User: The target is single-stranded DNA-binding protein: MAGETIITVVGNLTADPELRFTQNGLPVASFTIASTPRSFDRTAQEWKDGDALFLRASCWREFAEHVAGSLTKGMRVIATGRLRQRAYQDREGVQRTAIELEVDEIGPSLRYATAQVTRAARTDGQQRPAASAPVEEQWATSEPPAGEWAGGFGDDTPF

The starting minibinder is: SLYALMKDQWHEAAGLEAAGEYEKVLRKAKIFIDFLGDTLHNLKEAGESPEYIAMVDRAYEAFRELYRRVKAKYEAAQ

Here is the predicted structure of the unmutated complex.
Amino acid sequence: MAGETIITVVGNLTADPELRFTQNGLPVASFTIASTPRSFDRTAQEWKDGDALFLRASCWREFAEHVAGSLTKGMRVIATGRLRQRAYQDREGVQRTAIELEVDEIGPSLRYATAQVTRAARTDGQQRPAASAPVEEQWATSEPPAGEWAGGFGDDTPF
Amino acid sequence: SLYALMKDQWHEAAGLEAAGEYEKVLRKAKIFIDFLGDTLHNLKEAGESPEYIAMVDRAYEAFRELYRRVKAKYEAAQ
């Protein structure tokens, strides 16, 4: 579409991407990129971290499966995509703006790491991946396994 | 996962509070509270499970309480 805002963001994945499937079986991967700007502090003669930007990102279809299978928590990534803005009212009636990135391309940053790349199998005719878990089980939930979050108070968190 | 992010951010904020870095806690918490508020909105619109939404809601409120508590400490230290 014409007029879309395309941005590039460099940052780190805050957690492994979550892969889920819609009711129609369409894959979607969701993840968050943390981008922390740095500036040189002339008084301290050292680089300082600024405030982090948390950017919710998503991608669809076969691309989502590649992303979820390739990227993990902590990886520094370079992503480009279409920036989306949505307005809503919060629980207190205040107008809010949600910012999201629909990812068009993403890859690991090689500034501090190396990578091995494996060519994905070509998909003709829109078939399901043969190695996937049964789609019906994947369709049952879009949340992480209960063991990850259901017993959370053991980490001295109130949630 | 979103849970892992919330856990990491909570532990980071707790560490900064213990170190007396109240202004840093306030800045980080405010940003993350806004992010969680937006996230809660998106989860509800997507029809995510009530149990998952409730867990994120608890985290959202926990960060808001942390912000209020640390703000009081920061102002008392002025």
């Amino acid at each position: 579409m014409a007029g879309e805002t395309i941005i590039t963001v460099v940052g780190n994945l805050t957690a492994d991407p979550e892969l889920r499937f819609t009711q129609n079986g369409l894959p979607v991967a969701s993840f968050t990129i943390a981008s922390t700007p740095r500036s040189f502090d002339r008084t301290a003669q050292e680089w300082k971290d600024g405030d982090a930007l948390f950017l919710r990102a998503s991608c669809w279809r076969e691309f989502a499966e590649h992303v979820a299978g390739s990227l993990t928590k902590g990886m520094r990534v370079i992503a480009t995509g279409r920036l989306r803005q949505r307005a809503y009212q919060d629980r207190e009636g205040v107008q809010r703006t949600a910012i999201e990135l629909e990812v068009d391309e993403i890859g690991p940053s090689l500034r501090y790491a190396t990578a091995q790349v494996t060519r994905a199998a070509r998909t003709d005719g829109q078939q399901r991946p043969a190695a996937s878990a049964p789609v019906e089980e994947q369709w049952a939930t879009s949340e992480p396994p209960a063991g990850e979050w259901a017993g959370g108070f053991g980490d001295d968190t109130p949630f | 996962s979103l849970y892992a992010l919330m856990k990491d951010q909570w532990h980071e904020a707790a560490g900064l509070e213990a170190a007396g870095e109240y202004e840093k806690v306030l800045r980080k918490a405010k940003i993350f509270i806004d992010f969680l508020g937006d996230t809660l909105h998106n989860l509800k619109e997507a029809g995510e499970s009530p149990e998952y939404i409730a867990m994120v809601d608890r985290a959202y409120e926990a960060f808001r309480e942390l912000y209020r508590r640390v703000k009081a400490k920061y102002e008392a230290a002025q």

Which site are we looking at?

Expert: A set of target strands bearing aromatic and charged side chains, including F54, R56, Y88 and R96, along with nearby loops and the acidic, aromatic tail. All structures and binding effects here are predicted by computation, not measured in a laboratory.

User: Does Y to R at position 3 favour binding or disfavour it?

Expert: Neither, the prediction suggests. With either residue at this first-helix position, the binder has no reliable placement on the target. The starting design remains the parent, the best design so far, on which each step builds.

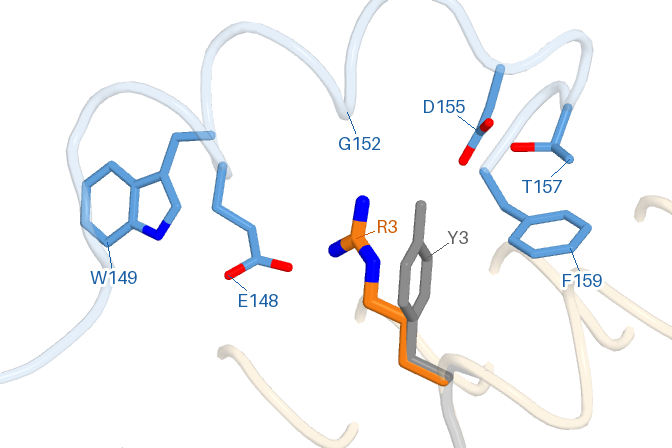
Y to R at position 3, with the old side chain gray, the new one orange, and target residues including E148, W149 and F159 blue. Each close-up shows one of several predicted models, with close polar atoms joined by dashes; some don't hold up in repeat predictions, and the text doesn't count them.

User: Say what D to Q at position 34 does to the interaction.

Expert: Nothing notable; the predicted interaction holds. Removing this negative charge from the second helix leaves the pose unresolved, and the parent stays.

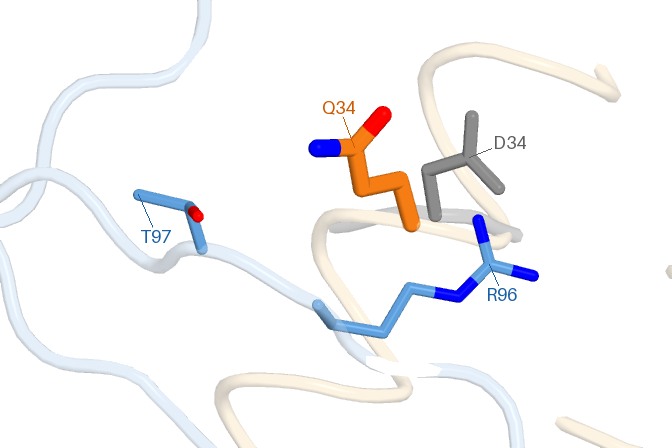
D to Q at position 34, with target R96 and T97.

User: Would you keep a variant with L to R at position 2, K to T at 7, F to L at 35 and D to E at 57?

Expert: Drop it; predicted binding suffers. Neither design docks convincingly, so contacts cannot explain the decline, and no single substitution can be blamed.

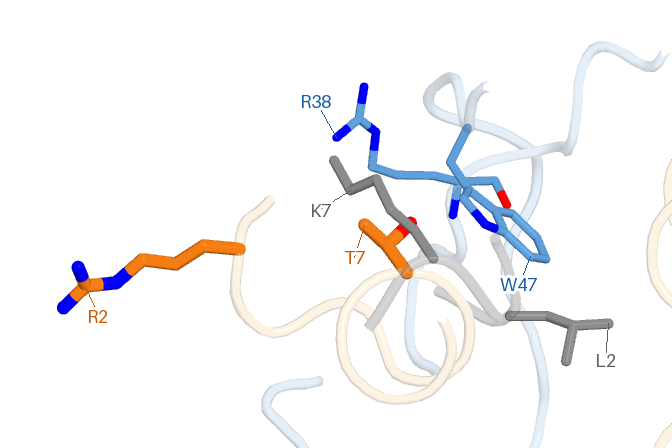
K to T at position 7 and L to R at 2, with the old binder overlaid on the new pose near target R38 and W47.

User: Describe the change in affinity from S to Q at position 49.

Expert: Predicted affinity holds steady. A longer polar side chain in this binder loop still gives no dependable pose, so the parent stands.

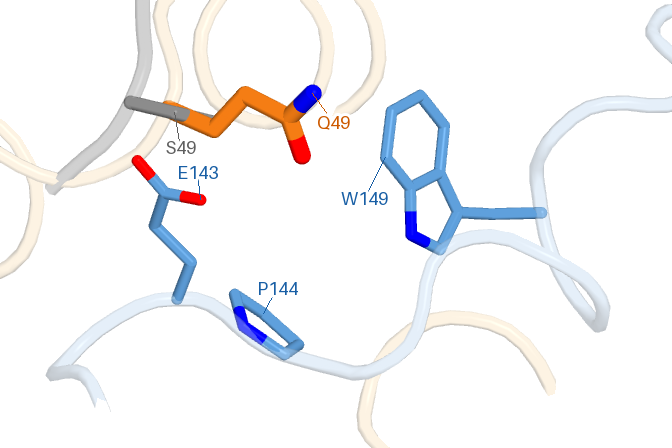
S to Q at position 49, with target E143, P144 and W149.

User: Is binding gained or reduced with W to Y at position 10, H to R at 11, V to N at 25 and S to T at 49?

Expert: Gained, by a large predicted margin, and a defined pose emerges. On the binder's first helix, Y10 lies against target T157, P158 and F159, while R11 forms a salt bridge with target D156. Binder N25, in the second helix, and T49 make no consistent target contact. An aromatic ring and a positive charge plausibly suit the tail, though this step isolates neither. All four substitutions enter the new parent.

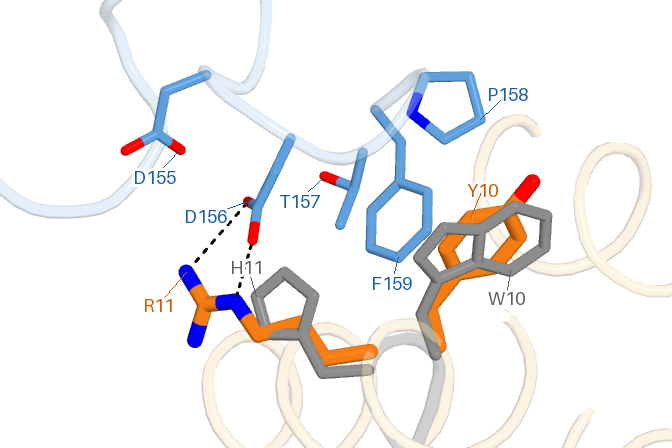
W to Y at position 10 and H to R at 11, with target D155 through F159.

User: Does A to M at position 59 give better affinity than the parent has?

Expert: No, far poorer predicted affinity. A59, in the binder's third helix, sits against target F159. With methionine the pose becomes uncertain, perhaps because the longer side chain crowds that ring.

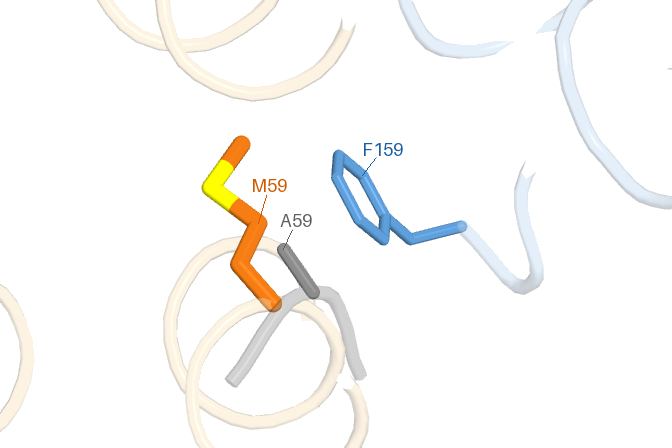
A to M at position 59, with target F159.

User: Does E to D at position 48 favour binding or disfavour it?

Expert: Favours it, in the prediction. Either acid in this binder loop forms a salt bridge with target R20, and both touches and hydrogen-bonds to target W139. The addition is binder Y52 resting against R20, so the shorter side chain may allow a closer fit. D48 is carried forward.

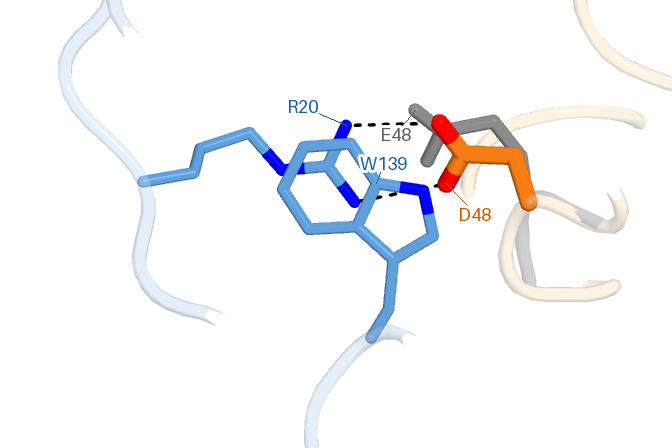
E to D at position 48, with target R20 and W139.

User: Say what Y to K at position 3 does to the interaction.

Expert: It greatly loosens the modelled interaction. Binder Y3 nestles among target E148, W149 and F159, hydrogen-bonding to the backbones of E148 and F159. Lysine keeps none of this, and binder S1, N42 and D48 lose hydrogen bonds too. Arginine was probably harmless here earlier because that parent had no settled interface to lose.

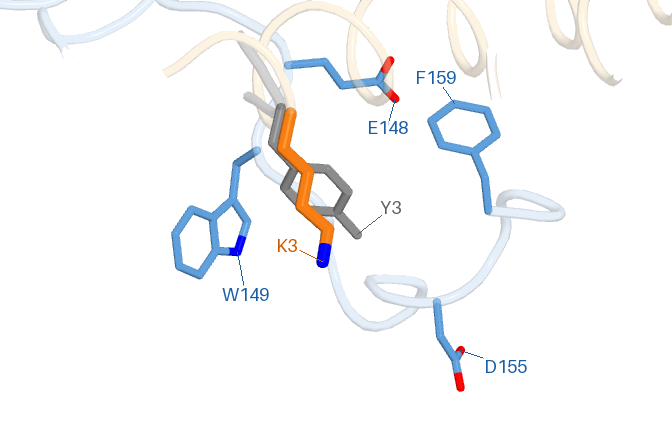
Y to K at position 3, with target E148, W149 and F159.

User: Would you keep S to D at position 1, R to Q at 11, D to Q at 57 and Y to R at 60, made together?

Expert: Drop them; predicted binding suffers badly, and no clear pose remains. In the parent, S1 contacts target D16, E18 and E148, R11 pairs with target D156, and D57 and Y60 meet target R91. Any of these losses could contribute.

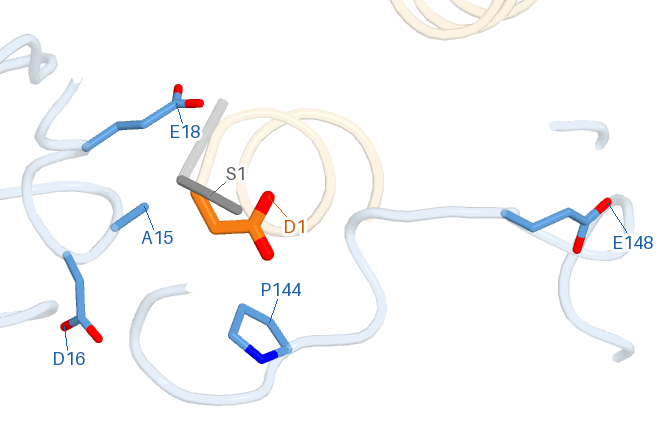
S to D at position 1, with target D16, E18 and E148.

User: Describe the change in affinity from L to F at position 5.

Expert: Predicted affinity rises. Leucine in the binder's first helix touches target T14 and T32; phenylalanine keeps both and reaches target F54. The larger ring likely covers this uncharged patch better. Binder F35 and E45 also gain contact with target R56 and R86, respectively. F5 joins the parent.

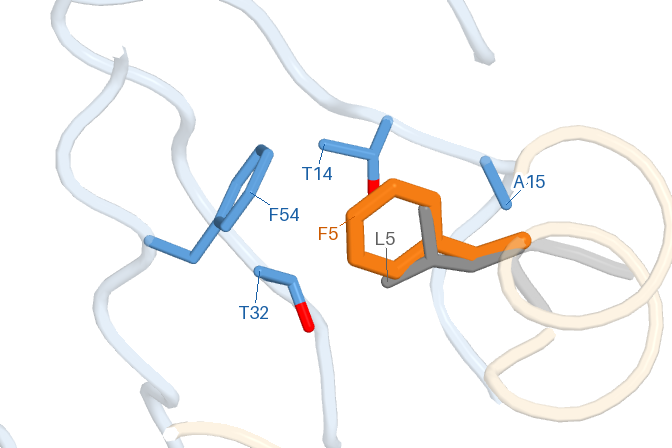
L to F at position 5, with target T14, T32 and F54.

User: Is binding gained or reduced with A to P at position 59?

Expert: Sharply reduced, as computed. Proline still touches target F159, but contacts rearrange elsewhere: binder K7 gains a hydrogen bond to the tail while S1, Y3 and F5 lose some of their contacts. Proline lacks a backbone amide hydrogen and may distort the third helix.

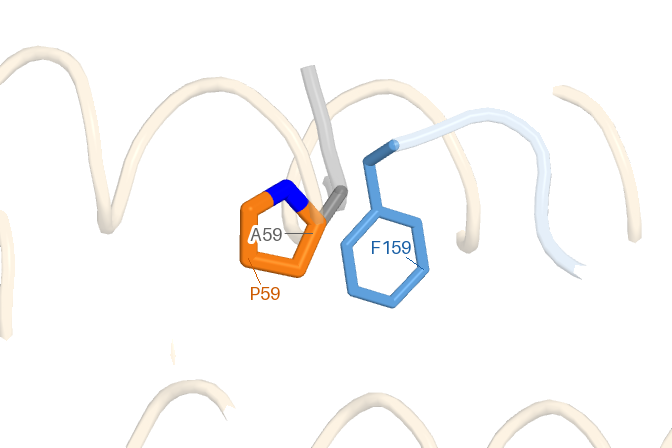
A to P at position 59, with target F159.

User: Does Y to F at position 3 improve on the parent's affinity?

Expert: No, predicted affinity is much poorer. Without the hydroxyl, the ring still meets target F159 but loses the hydrogen bond to its backbone and the packing against target E148 and W149. Taken with the lysine result, this suggests the tail needs both ring and hydroxyl.

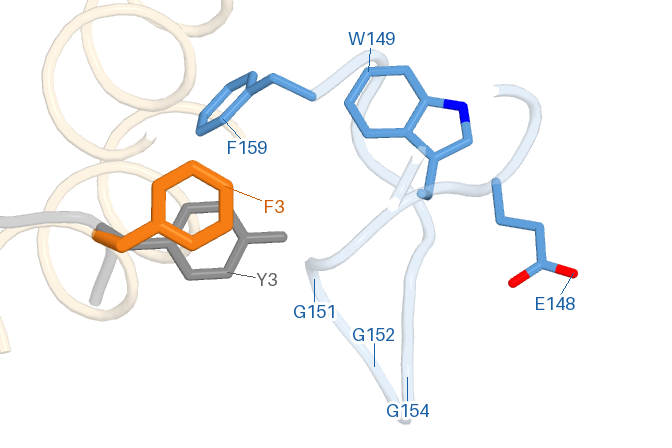
Y to F at position 3, with target E148, W149 and F159.

User: Does T to W at position 39 favour binding or disfavour it?

Expert: Strongly disfavours it, by prediction. T39, in the binder's second helix, lies against target R56. With tryptophan the binder cannot be placed reliably, possibly because there is no room for so large a ring.

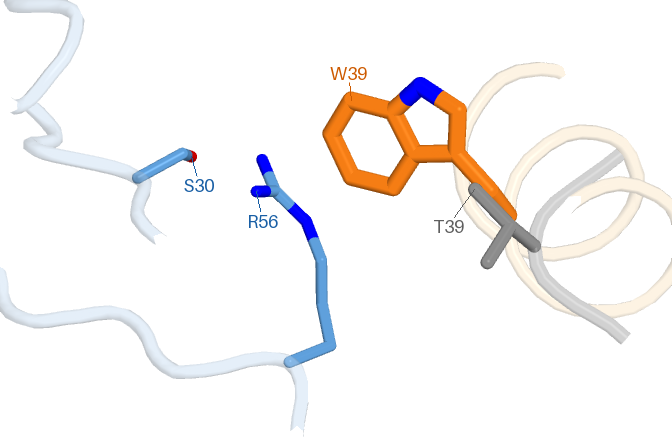
T to W at position 39, with target S30 and R56.

User: Say what D to E at position 48 does to the interaction.

Expert: Nothing notable; the computed interaction holds, as do the contacts with target R20 and W139. Aspartate's earlier advantage does not show in this parent, which now carries F5, and the contacts don't say why. D48 stays.

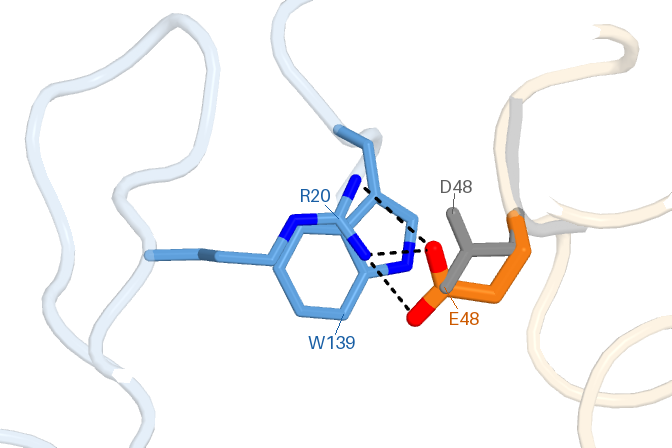
D to E at position 48, with target R20 and W139.

User: Would you keep or drop F to H at position 5?

Expert: Drop it; predicted binding suffers greatly. Phenylalanine covers target T14, T32 and F54, whereas histidine leaves the pose undefined. Since leucine also supports docking, the patch seems to need hydrophobicity more than simply a ring.

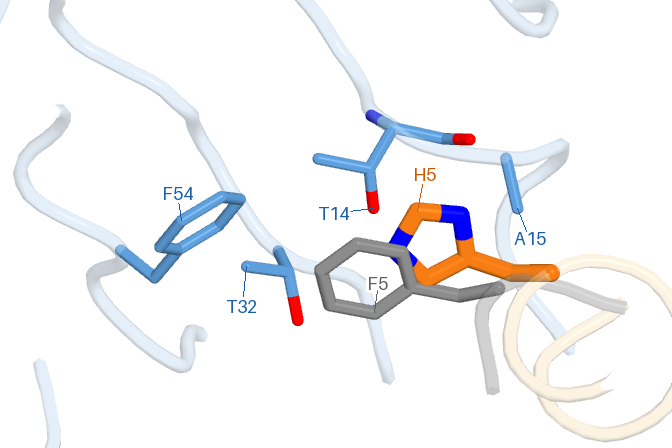
F to H at position 5, with target T14, T32 and F54.

User: Describe the change in affinity from Y to I at position 3, F to W at 5, Y to L at 10 and R to F at 58.

Expert: Predicted affinity falls steeply, and the pose shifts. Binder W5 still covers target T14, T32 and F54, but I3 and L10 let go of the tail, and F58 lacks R58's contact with target F153. Losing the tail is a likely cause, though the substitutions' effects cannot be separated.

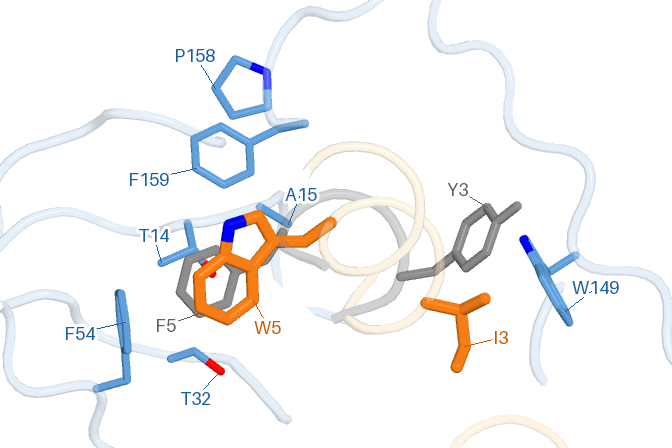
F to W at position 5 and Y to I at 3, with target T14, T32, F54, W149 and F159.

User: Is binding gained or reduced with D to Y at position 57?

Expert: Much reduced, in the prediction. This third-helix position trades its salt bridge with target R91 for a hydrogen bond and packing. Elsewhere, binder Y3 and N42 lose hydrogen bonds to target F159 and R86, and binder D38 loses packing against target Y88. Those wider losses may matter more than the local trade.

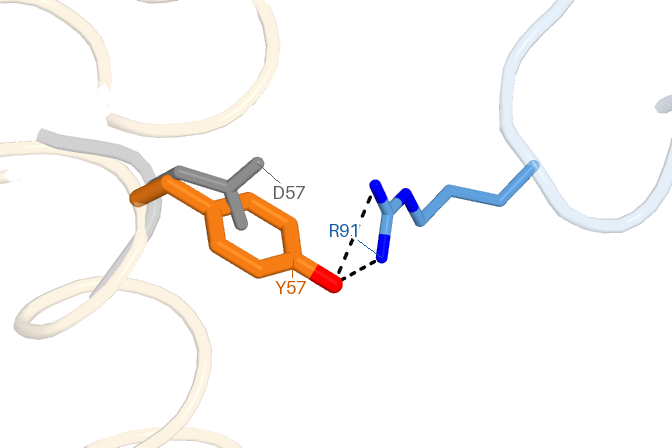
D to Y at position 57, with target R91.

User: Does D to F at position 34 give better affinity than the parent has?

Expert: No, about equal predicted affinity. Phenylalanine gives up the salt bridge with target R96 but still lies against it, so the charge appears dispensable. The parent keeps D34.

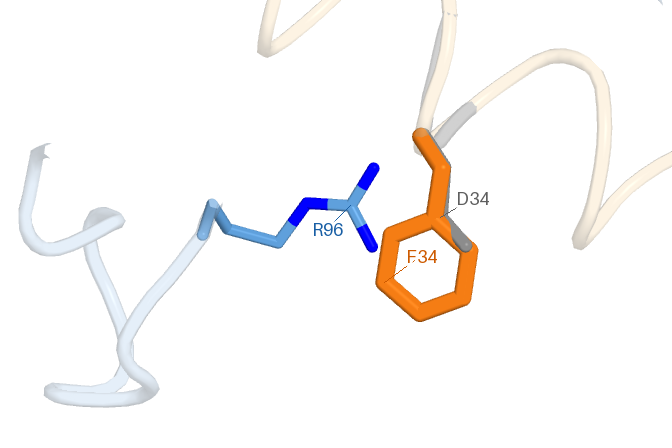
D to F at position 34, with target R96.

User: Does D to W at position 57 favour binding or disfavour it?

Expert: Neither, it seems from the prediction, so the parent stays. Tryptophan only grazes target R91, and binder T39 and Y60 lose packing, although binder K44 no longer sits near R91's like charge. The salt bridge therefore looks inessential, and neither its loss nor bulk alone explains tyrosine's result.

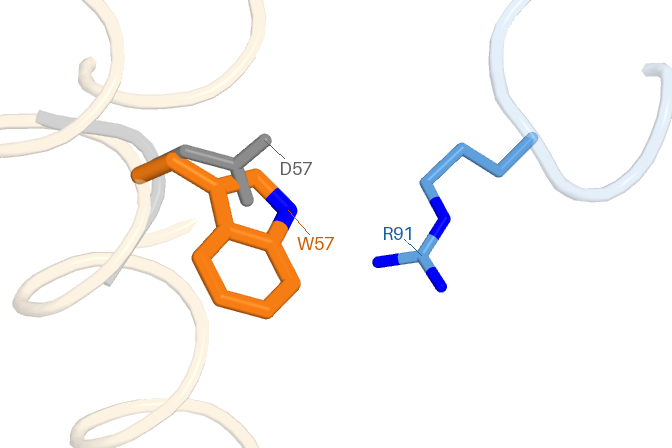
D to W at position 57, with target R91.

User: Which design is best overall?

Expert: The one carrying F5, Y10, R11, N25, D48 and T49. It is predicted to bind far better than the start, with a confidently modelled interface.

Its sequence is: SLYAFMKDQYREAAGLEAAGEYEKNLRKAKIFIDFLGDTLHNLKEAGDTPEYIAMVDRAYEAFRELYRRVKAKYEAAQ

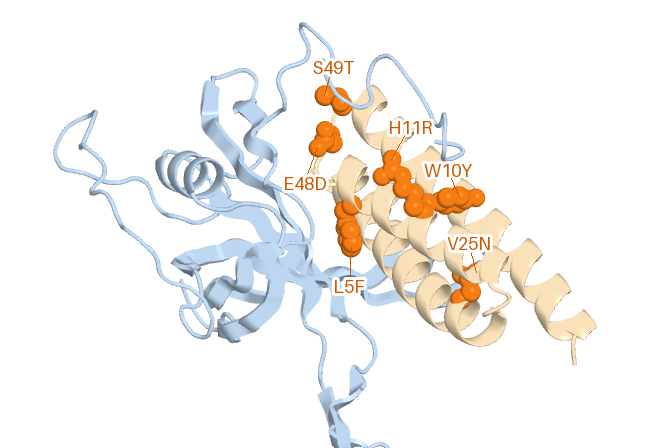
The whole final complex, target pale blue and binder pale orange, with side chains that differ from the start as orange spheres.

User: What does this target want from a binder?

Expert: The predictions favour holding the target's tail and strands together. Around target F159, they favour tyrosine at binder position 3 and a small, helix-friendly alanine at 59. Binder Y10 and R11 add ring packing and a positive partner for target D156, though their benefit is seen only within a group of substitutions.

Toward the strands, they favour a hydrophobic residue at binder position 5, preferably phenylalanine reaching target F54. Either acid at 48 pairs with target R20, with aspartate at least as good, while the salt bridges from 34 and 57 appear optional.

They argue against lysine or phenylalanine at binder position 3, histidine at 5, tryptophan at 39, tyrosine at 57, and methionine or proline at 59.